Side-chain changes in a nanobody designed against a DUF1398 protein

The target is a DUF1398 domain-containing protein from Paracidobacterium acidisoli. The site spans helices, neighbouring loops and part of a strand.

Target sequence: MNEATVHELIDKALAGKITFPEVLATLSRNEVESYHVDFLRNEFRYYRSNGESLVTSVPLVHDRVAPAFSAEKLDAINRKVQSGEWSFADFVRESTAAAGCAYYMVYLNGKKVRYFGRDGDEHVQYFPGSR

Starting nanobody: QVQLQESGGGLVQPGGSLRLSCAASGFAFSNAYMRWYRQAPGEEREFVAFIDPDGDIINYADSVKGRFTISRDNGKNTLYLQMNSLKPEDTAVYFCVAERWLEPPSWGQGTQVTVSS

Here is the predicted structure of the unmutated complex.
Amino acid sequence: MNEATVHELIDKALAGKITFPEVLATLSRNEVESYHVDFLRNEFRYYRSNGESLVTSVPLVHDRVAPAFSAEKLDAINRKVQSGEWSFADFVRESTAAAGCAYYMVYLNGKKVRYFGRDGDEHVQYFPGSR
Amino acid sequence: QVQLQESGGGLVQPGGSLRLSCAASGFAFSNAYMRWYRQAPGEEREFVAFIDPDGDIINYADSVKGRFTISRDNGKNTLYLQMNSLKPEDTAVYFCVAERWLEPPSWGQGTQVTVSS
Repeated sequence: MNEATVHELIDKALAGKITFPEVLATLSRNEVESYHVDFLRNEFRYYRSNGESLVTSVPLVHDRVAPAFSAEKLDAINRKVQSGEWSFADFVRESTAAAGCAYYMVYLNGKKVRYFGRDGDEHVQYFPGSR
Repeated sequence: QVQLQESGGGLVQPGGSLRLSCAASGFAFSNAYMRWYRQAPGEEREFVAFIDPDGDIINYADSVKGRFTISRDNGKNTLYLQMNSLKPEDTAVYFCVAERWLEPPSWGQGTQVTVSS
């Protein structure tokens, strides 16, 4: 998996042309076990099961990450993204400015997403049926 | 093996109603996000409706809001689309689509809906 492939996935997600489950399916086929999205640095960081890693900068468009973290707002945002009402670009905008999400980590083997606020507050979303 | 089998399509007059079903097997239906898509001849596939695994979150394309109702019965592993007030513009092949995380989407073979006078 190379930087060009990662940017293609990110661009499609921002344009609303690929869903989060489809992104995960593609990453899983490329043996990615986890990845991290950092809104304070605008960086994506990927880890493969063989120990290889890739970090890349993406010029995400969002306002300042709100100081207060809201798991309830984050869940509401995620429901709109899952339904297709909102794209990843909408998620980037709303999760930062409205929900105070500073970064999140996706664990393909662990089947969960962990979201963090600026003060270390945490919210965990499990994949459907993974508990 | 994932299987999605649509049924209930047919020929109907404008203003009529049809109910589509999609029987699912080979996966945990209750964990899947479910969608209806449609495709008219010579056109790209078009989103119609969405329902989450629990049936709590539902979304429709603007062109069908108020006329179509998506539902699911997790006990019967079946997805439904109730189509009322049908218009000639609704003529298409309708596809059931199952989406589970870490898997590519699974598509049914489709069922034809024809609305003509």

All structures here are models, and every effect on binding is a prediction drawn from them. Numbering is sequential along each chain, without an antibody scheme. Changes are always in the binder, and each mutant is compared with the parent sequence, the best design up to that point.

Problem: Phe50 (CDR2) rests against target Gln82 and Ser83, and Leu102 (CDR3) against target Leu24, Leu108, Lys111 and Phe127. Is Phe50Lys + Leu102Asn predicted to bind more strongly than the parent sequence?

Solution: No, far more weakly, with no reliable placement. Both changes make a nonpolar contact polar, so either could be responsible.

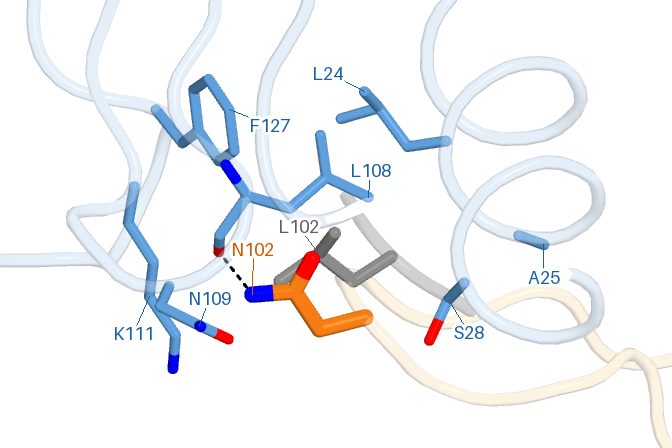
Leu102Asn near target Leu24, Leu108 and Phe127, with the old side chain gray, the new orange and target residues blue. The close-ups each come from a single predicted structure, whose polar contacts are dashed; the discussion ignores those that don't recur across predictions.

Problem: Trp101 (CDR3) lies against target Phe20, Pro21, Leu24, Phe127 and Pro128. With Trp101Tyr swapped in, does the modelled hold differ?

Solution: Yes, it improves. Tyrosine keeps the same partners, although binder Tyr33 loses its hydrogen bond to target Gln82. The smaller ring may fit this hydrophobic patch more comfortably. Tyr101 is carried forward.

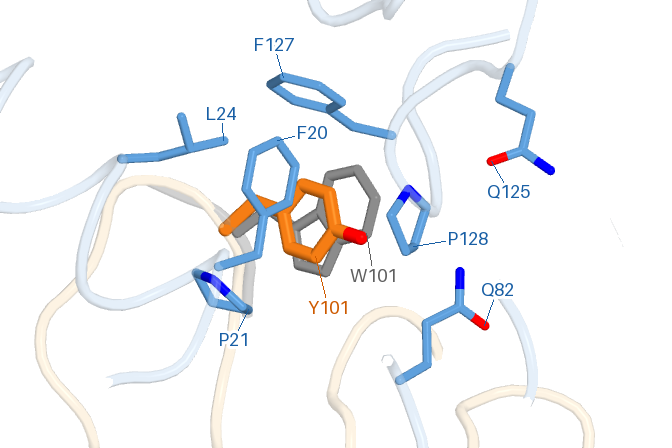
Trp101Tyr near target Phe20, Pro21 and Phe127.

Problem: Tyr101 now covers that patch. Should Tyr101Gly be considered a predicted gain in binding?

Solution: No, it is a large loss, and the model cannot position the binder confidently. Glycine probably leaves the patch uncovered and loosens the loop.

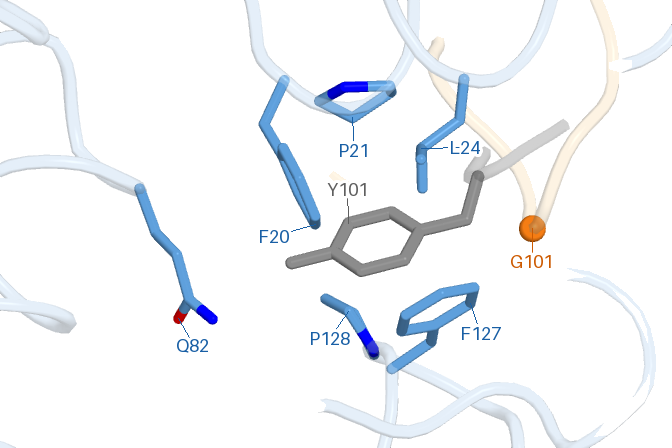
Tyr101Gly near target Phe20, Leu24 and Phe127.

Problem: Ile57 (CDR2) touches target Arg79, while Pro104 (CDR3) only grazes target Ala25. Is Ile57Val + Pro104Asp expected to damage the interface?

Solution: No, binding likely benefits. Val57 still touches Arg79, Asp104 forms a salt bridge with target Arg29, and Tyr33 regains its hydrogen bond. The charge pair is a plausible cause, though neither change is tested alone. Both are kept.

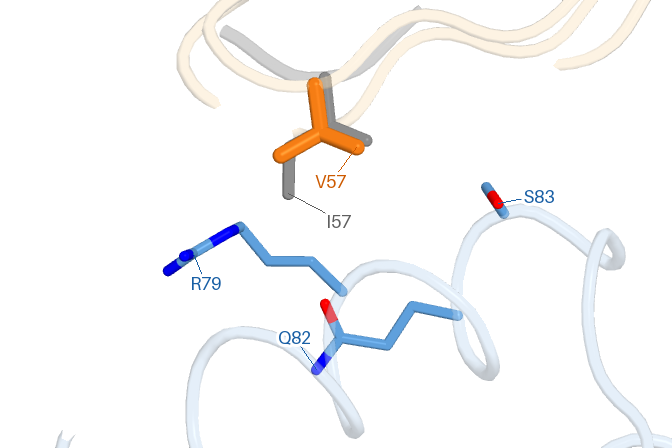
Ile57Val near target Arg79.

Problem: Phe50 meets target Gln82 and Ser83, and Asp104 pairs with target Arg29. How does Phe50Arg + Asp104Glu fare in the model?

Solution: Much worse, with no dependable pose. Glutamate preserves the charge, making the replaced ring the likelier culprit, though the effects cannot be separated.

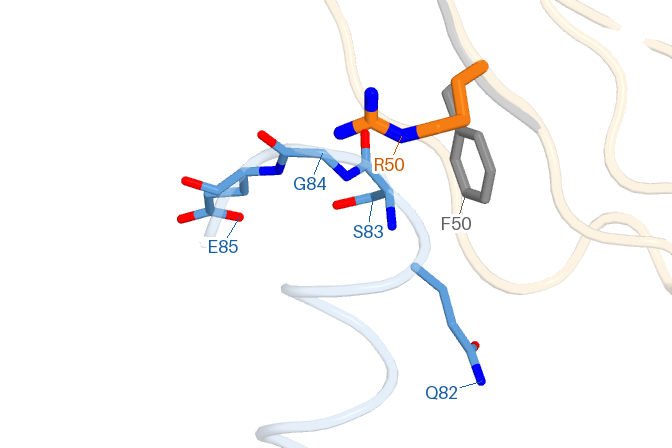
Phe50Arg, overlaid on the parent sequence's pose, near target Gln82 and Ser83.

Problem: In CDR1, Asn31 and Tyr33 touch target Pro128, and Tyr33 also contacts and hydrogen-bonds to target Gln82. Does Asn31Asp + Tyr33Trp cost any predicted binding?

Solution: Yes, a great deal. Both keep their neighbours, but the hydrogen bond disappears and binder Glu99 leaves target Pro21. Tryptophan's bulk or the added charge may shift the fit.

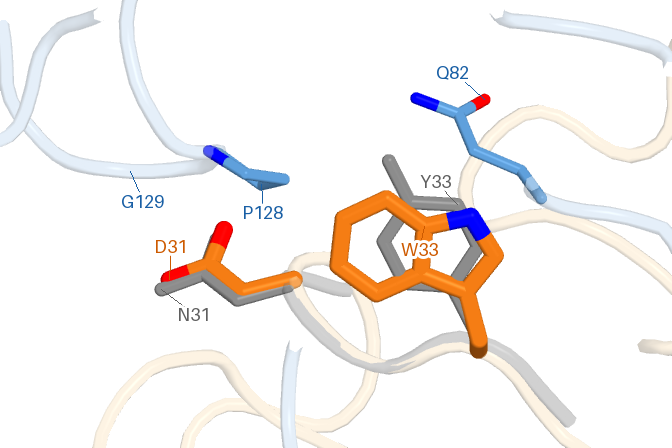
Asn31Asp + Tyr33Trp near target Gln82 and Pro128.

Problem: Tyr33 bonds to target Gln82 through its hydroxyl. Is Tyr33Phe a stronger predicted binder than the parent sequence?

Solution: No, about equivalent, so Tyr33 stays. The ring still meets target Gln82 and Pro128, and binder Tyr101 takes over bonding to Gln82. The hydroxyl at 33 appears dispensable.

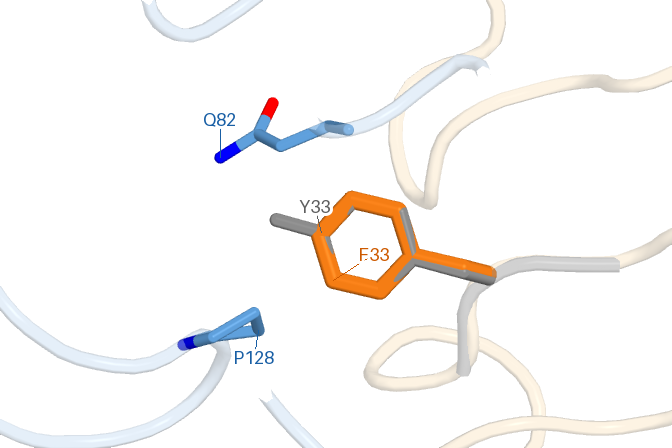
Tyr33Phe near target Gln82 and Pro128.

Problem: Tyr33's ring spans target Gln82 and Pro128. Does Tyr33Leu alter the modelled hold?

Solution: Not really, and it is not adopted. Leucine contacts only Gln82, without a hydrogen bond, while binder Leu102 picks up target Lys111. An aromatic ring seems unnecessary here.

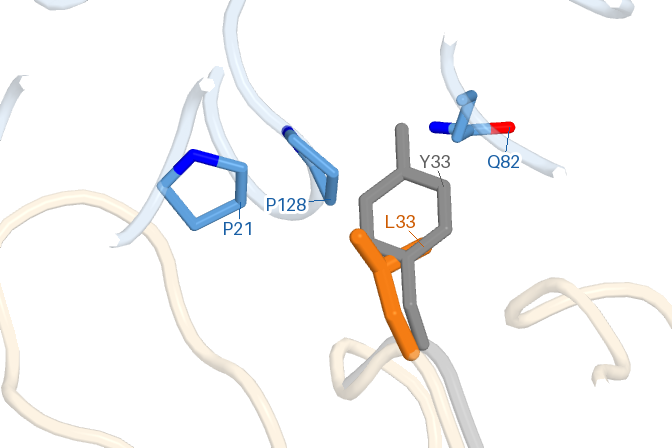
Tyr33Leu near target Gln82 and Pro128.

Problem: Again starting from Tyr33 against target Gln82 and Pro128, should Tyr33Val count as a predicted gain?

Solution: No, it loses heavily. Valine makes no lasting contact. Binder Asn31 slides from target Pro128 to Gly129, and binder Arg35 gains a bond to target Ser83's backbone. Binder Glu99 and Leu102 lose packing with target Thr19 and Phe127, respectively. Valine is probably too short to reach Gln82 as leucine does.

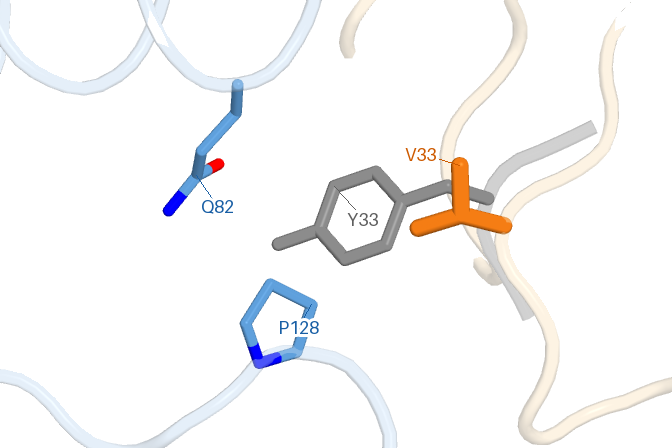
Tyr33Val near target Gln82 and Pro128.

Problem: Phe50 lies across target Gln82 and Ser83. Is Phe50Asn expected to damage the interface?

Solution: Yes, binding likely suffers badly. Asparagine reaches only Ser83, and binder Glu99 leaves target Pro21, although Tyr101 gains a bond to Gln82. A small polar group apparently cannot replace the ring's broad face.

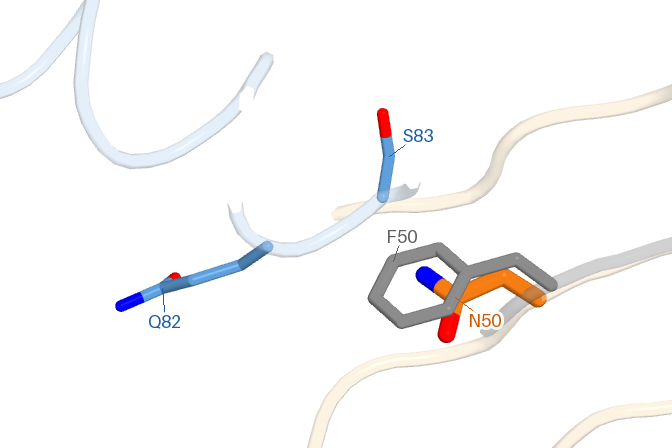
Phe50Asn near target Gln82 and Ser83.

Problem: Phe50 and Asn59 (CDR2) both touch target Ser83, and Phe50 also touches Gln82. How does Phe50Thr + Asn59Thr fare in the model?

Solution: Far worse. Thr59 hydrogen-bonds to Ser83 and Tyr101 to Gln82, but Thr50 contacts only Ser83. The resemblance to Phe50Asn suggests that new hydrogen bonds do not make up for the missing ring.

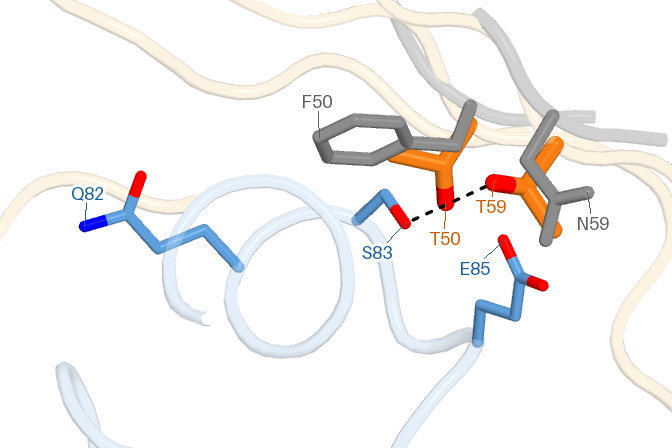
Phe50Thr + Asn59Thr near target Gln82 and Ser83.

Problem: Asn59 touches only target Ser83. Does Asn59Arg cost any predicted binding?

Solution: No, it gains. Arginine hydrogen-bonds to Ser83's backbone and extends along target Gly84 and Glu85, while binder Leu102 adds target Lys111. Its reach probably helps, as may its positive charge near Glu85, though no salt bridge appears. Arg59 joins the parent sequence.

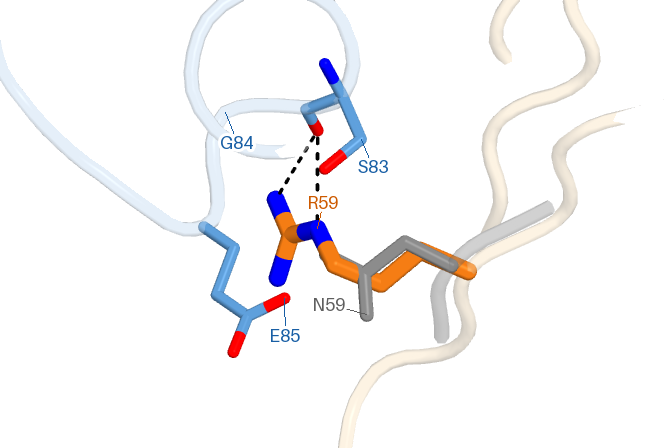
Asn59Arg near target Ser83, Gly84 and Glu85.

Problem: Tyr33 engages target Gln82 and Pro128, while Glu103 (CDR3) just brushes target Pro21 and Ala25. Is Tyr33Trp + Glu103Pro a stronger predicted binder?

Solution: No, much weaker, with no trustworthy pose. Both mutants containing Trp33 do poorly, suggesting crowding, although proline could also distort CDR3.

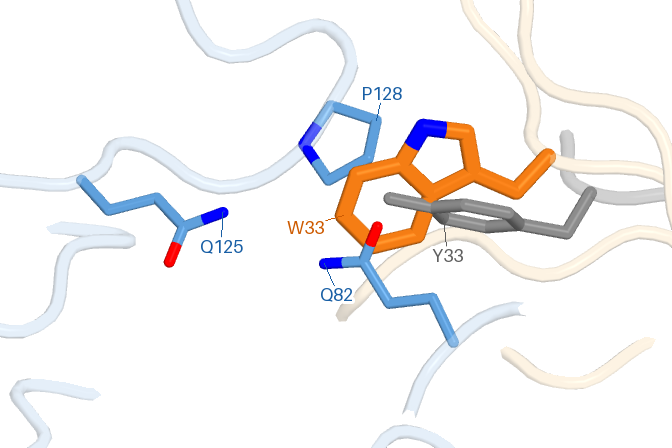
Tyr33Trp near target Gln82 and Pro128.

Problem: Phe50 rests on target Gln82 and Ser83. Glu99 (CDR3) hydrogen-bonds to target Thr19, touches Pro21 and sits near the like-charged Glu22. Does Phe50Trp + Glu99Lys alter the modelled hold?

Solution: Yes, it weakens sharply, and no convincing complex emerges. Lysine might suit Glu22, but losing the Thr19 bond or enlarging the ring could outweigh that.

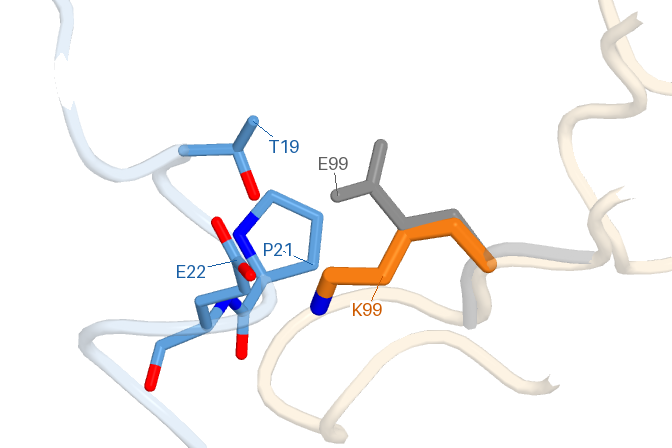
Glu99Lys, overlaid on the parent sequence's pose, near target Thr19, Pro21 and Glu22.

Problem: Leu102 nestles against target Leu24, Leu108, Lys111 and Phe127. Should Leu102Phe be considered a predicted gain?

Solution: No, it is about neutral, so Leu102 stays. Phenylalanine keeps the hydrophobic partners, drops Lys111 and gains a backbone-to-backbone hydrogen bond with target Pro21. Binder Asp104 comes near the like-charged target Glu22, so gains and losses may cancel.

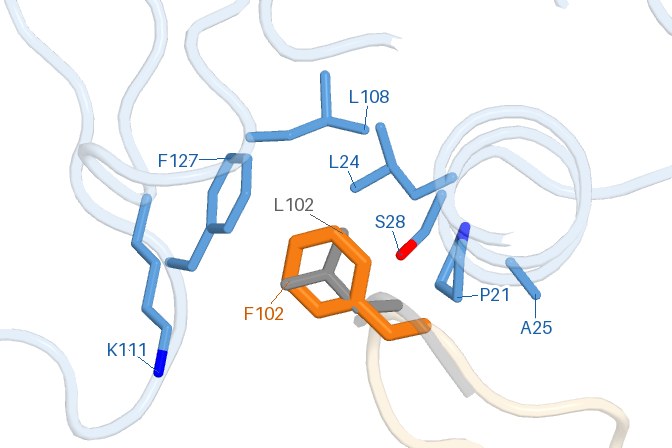
Leu102Phe near target Leu24, Leu108 and Phe127.

Problem: Asn31 touches target Pro128. Is Asn31Asp alone expected to damage the interface?

Solution: No, binding likely holds about level, and Asn31 stays. The similarly shaped aspartate keeps the contact. This points to tryptophan as the trouble in Asn31Asp + Tyr33Trp, though the parent sequence has since gained Arg59.

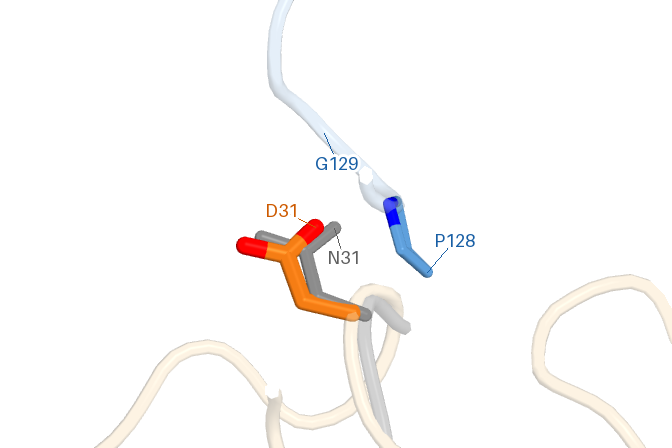
Asn31Asp near target Pro128 and Gly129.

Problem: Phe50 covers target Gln82 and Ser83. How does Phe50Tyr fare in the model?

Solution: About equally, so Phe50 stays. Tyrosine keeps both contacts, while binder Glu99 and Tyr101 replace Tyr33 in hydrogen-bonding to Gln82. A ring of this size seems to be what matters.

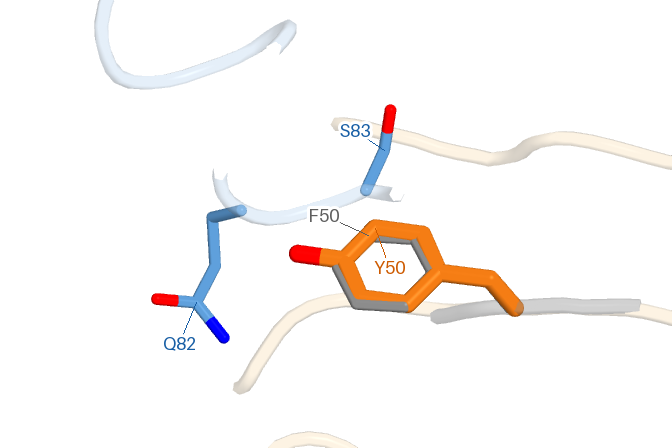
Phe50Tyr near target Gln82 and Ser83.

The best design overall carries Ile57Val + Asn59Arg + Trp101Tyr + Pro104Asp. It has a confidently modelled interface and is predicted to bind far better than the starting nanobody.

Final sequence: QVQLQESGGGLVQPGGSLRLSCAASGFAFSNAYMRWYRQAPGEEREFVAFIDPDGDVIRYADSVKGRFTISRDNGKNTLYLQMNSLKPEDTAVYFCVAERYLEDPSWGQGTQVTVSS

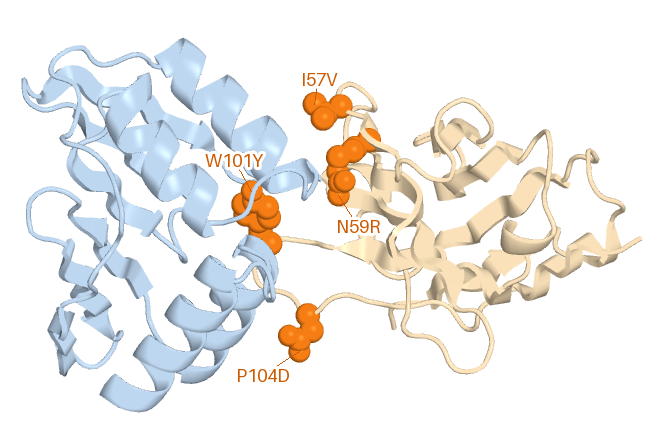
The final complex, with the target pale blue, the binder pale orange and side chains differing from the start as orange spheres.

The predictions favor covering the target's hydrophobic patch with an aromatic at binder position 101, tyrosine ahead of tryptophan, and leucine or phenylalanine at 102. Around target Gln82, they favor phenylalanine or tyrosine at 50 and tyrosine, phenylalanine or leucine at 33. Which side chain hydrogen-bonds to Gln82 seems to matter less than this packing.

At the edges, they favor Arg59 along target Ser83 to Glu85 and Asp104 facing target Arg29, the latter introduced together with Val57. Binder Arg35 and Glu99 retain their bonds to the target's Gln82 backbone and Thr19, though neither is tested alone.

They disfavor glycine at 101, valine at 33 and asparagine at 50. Tryptophan at 33 and lysine, arginine, threonine or tryptophan at 50 also look risky, although the evidence against them comes only from paired changes.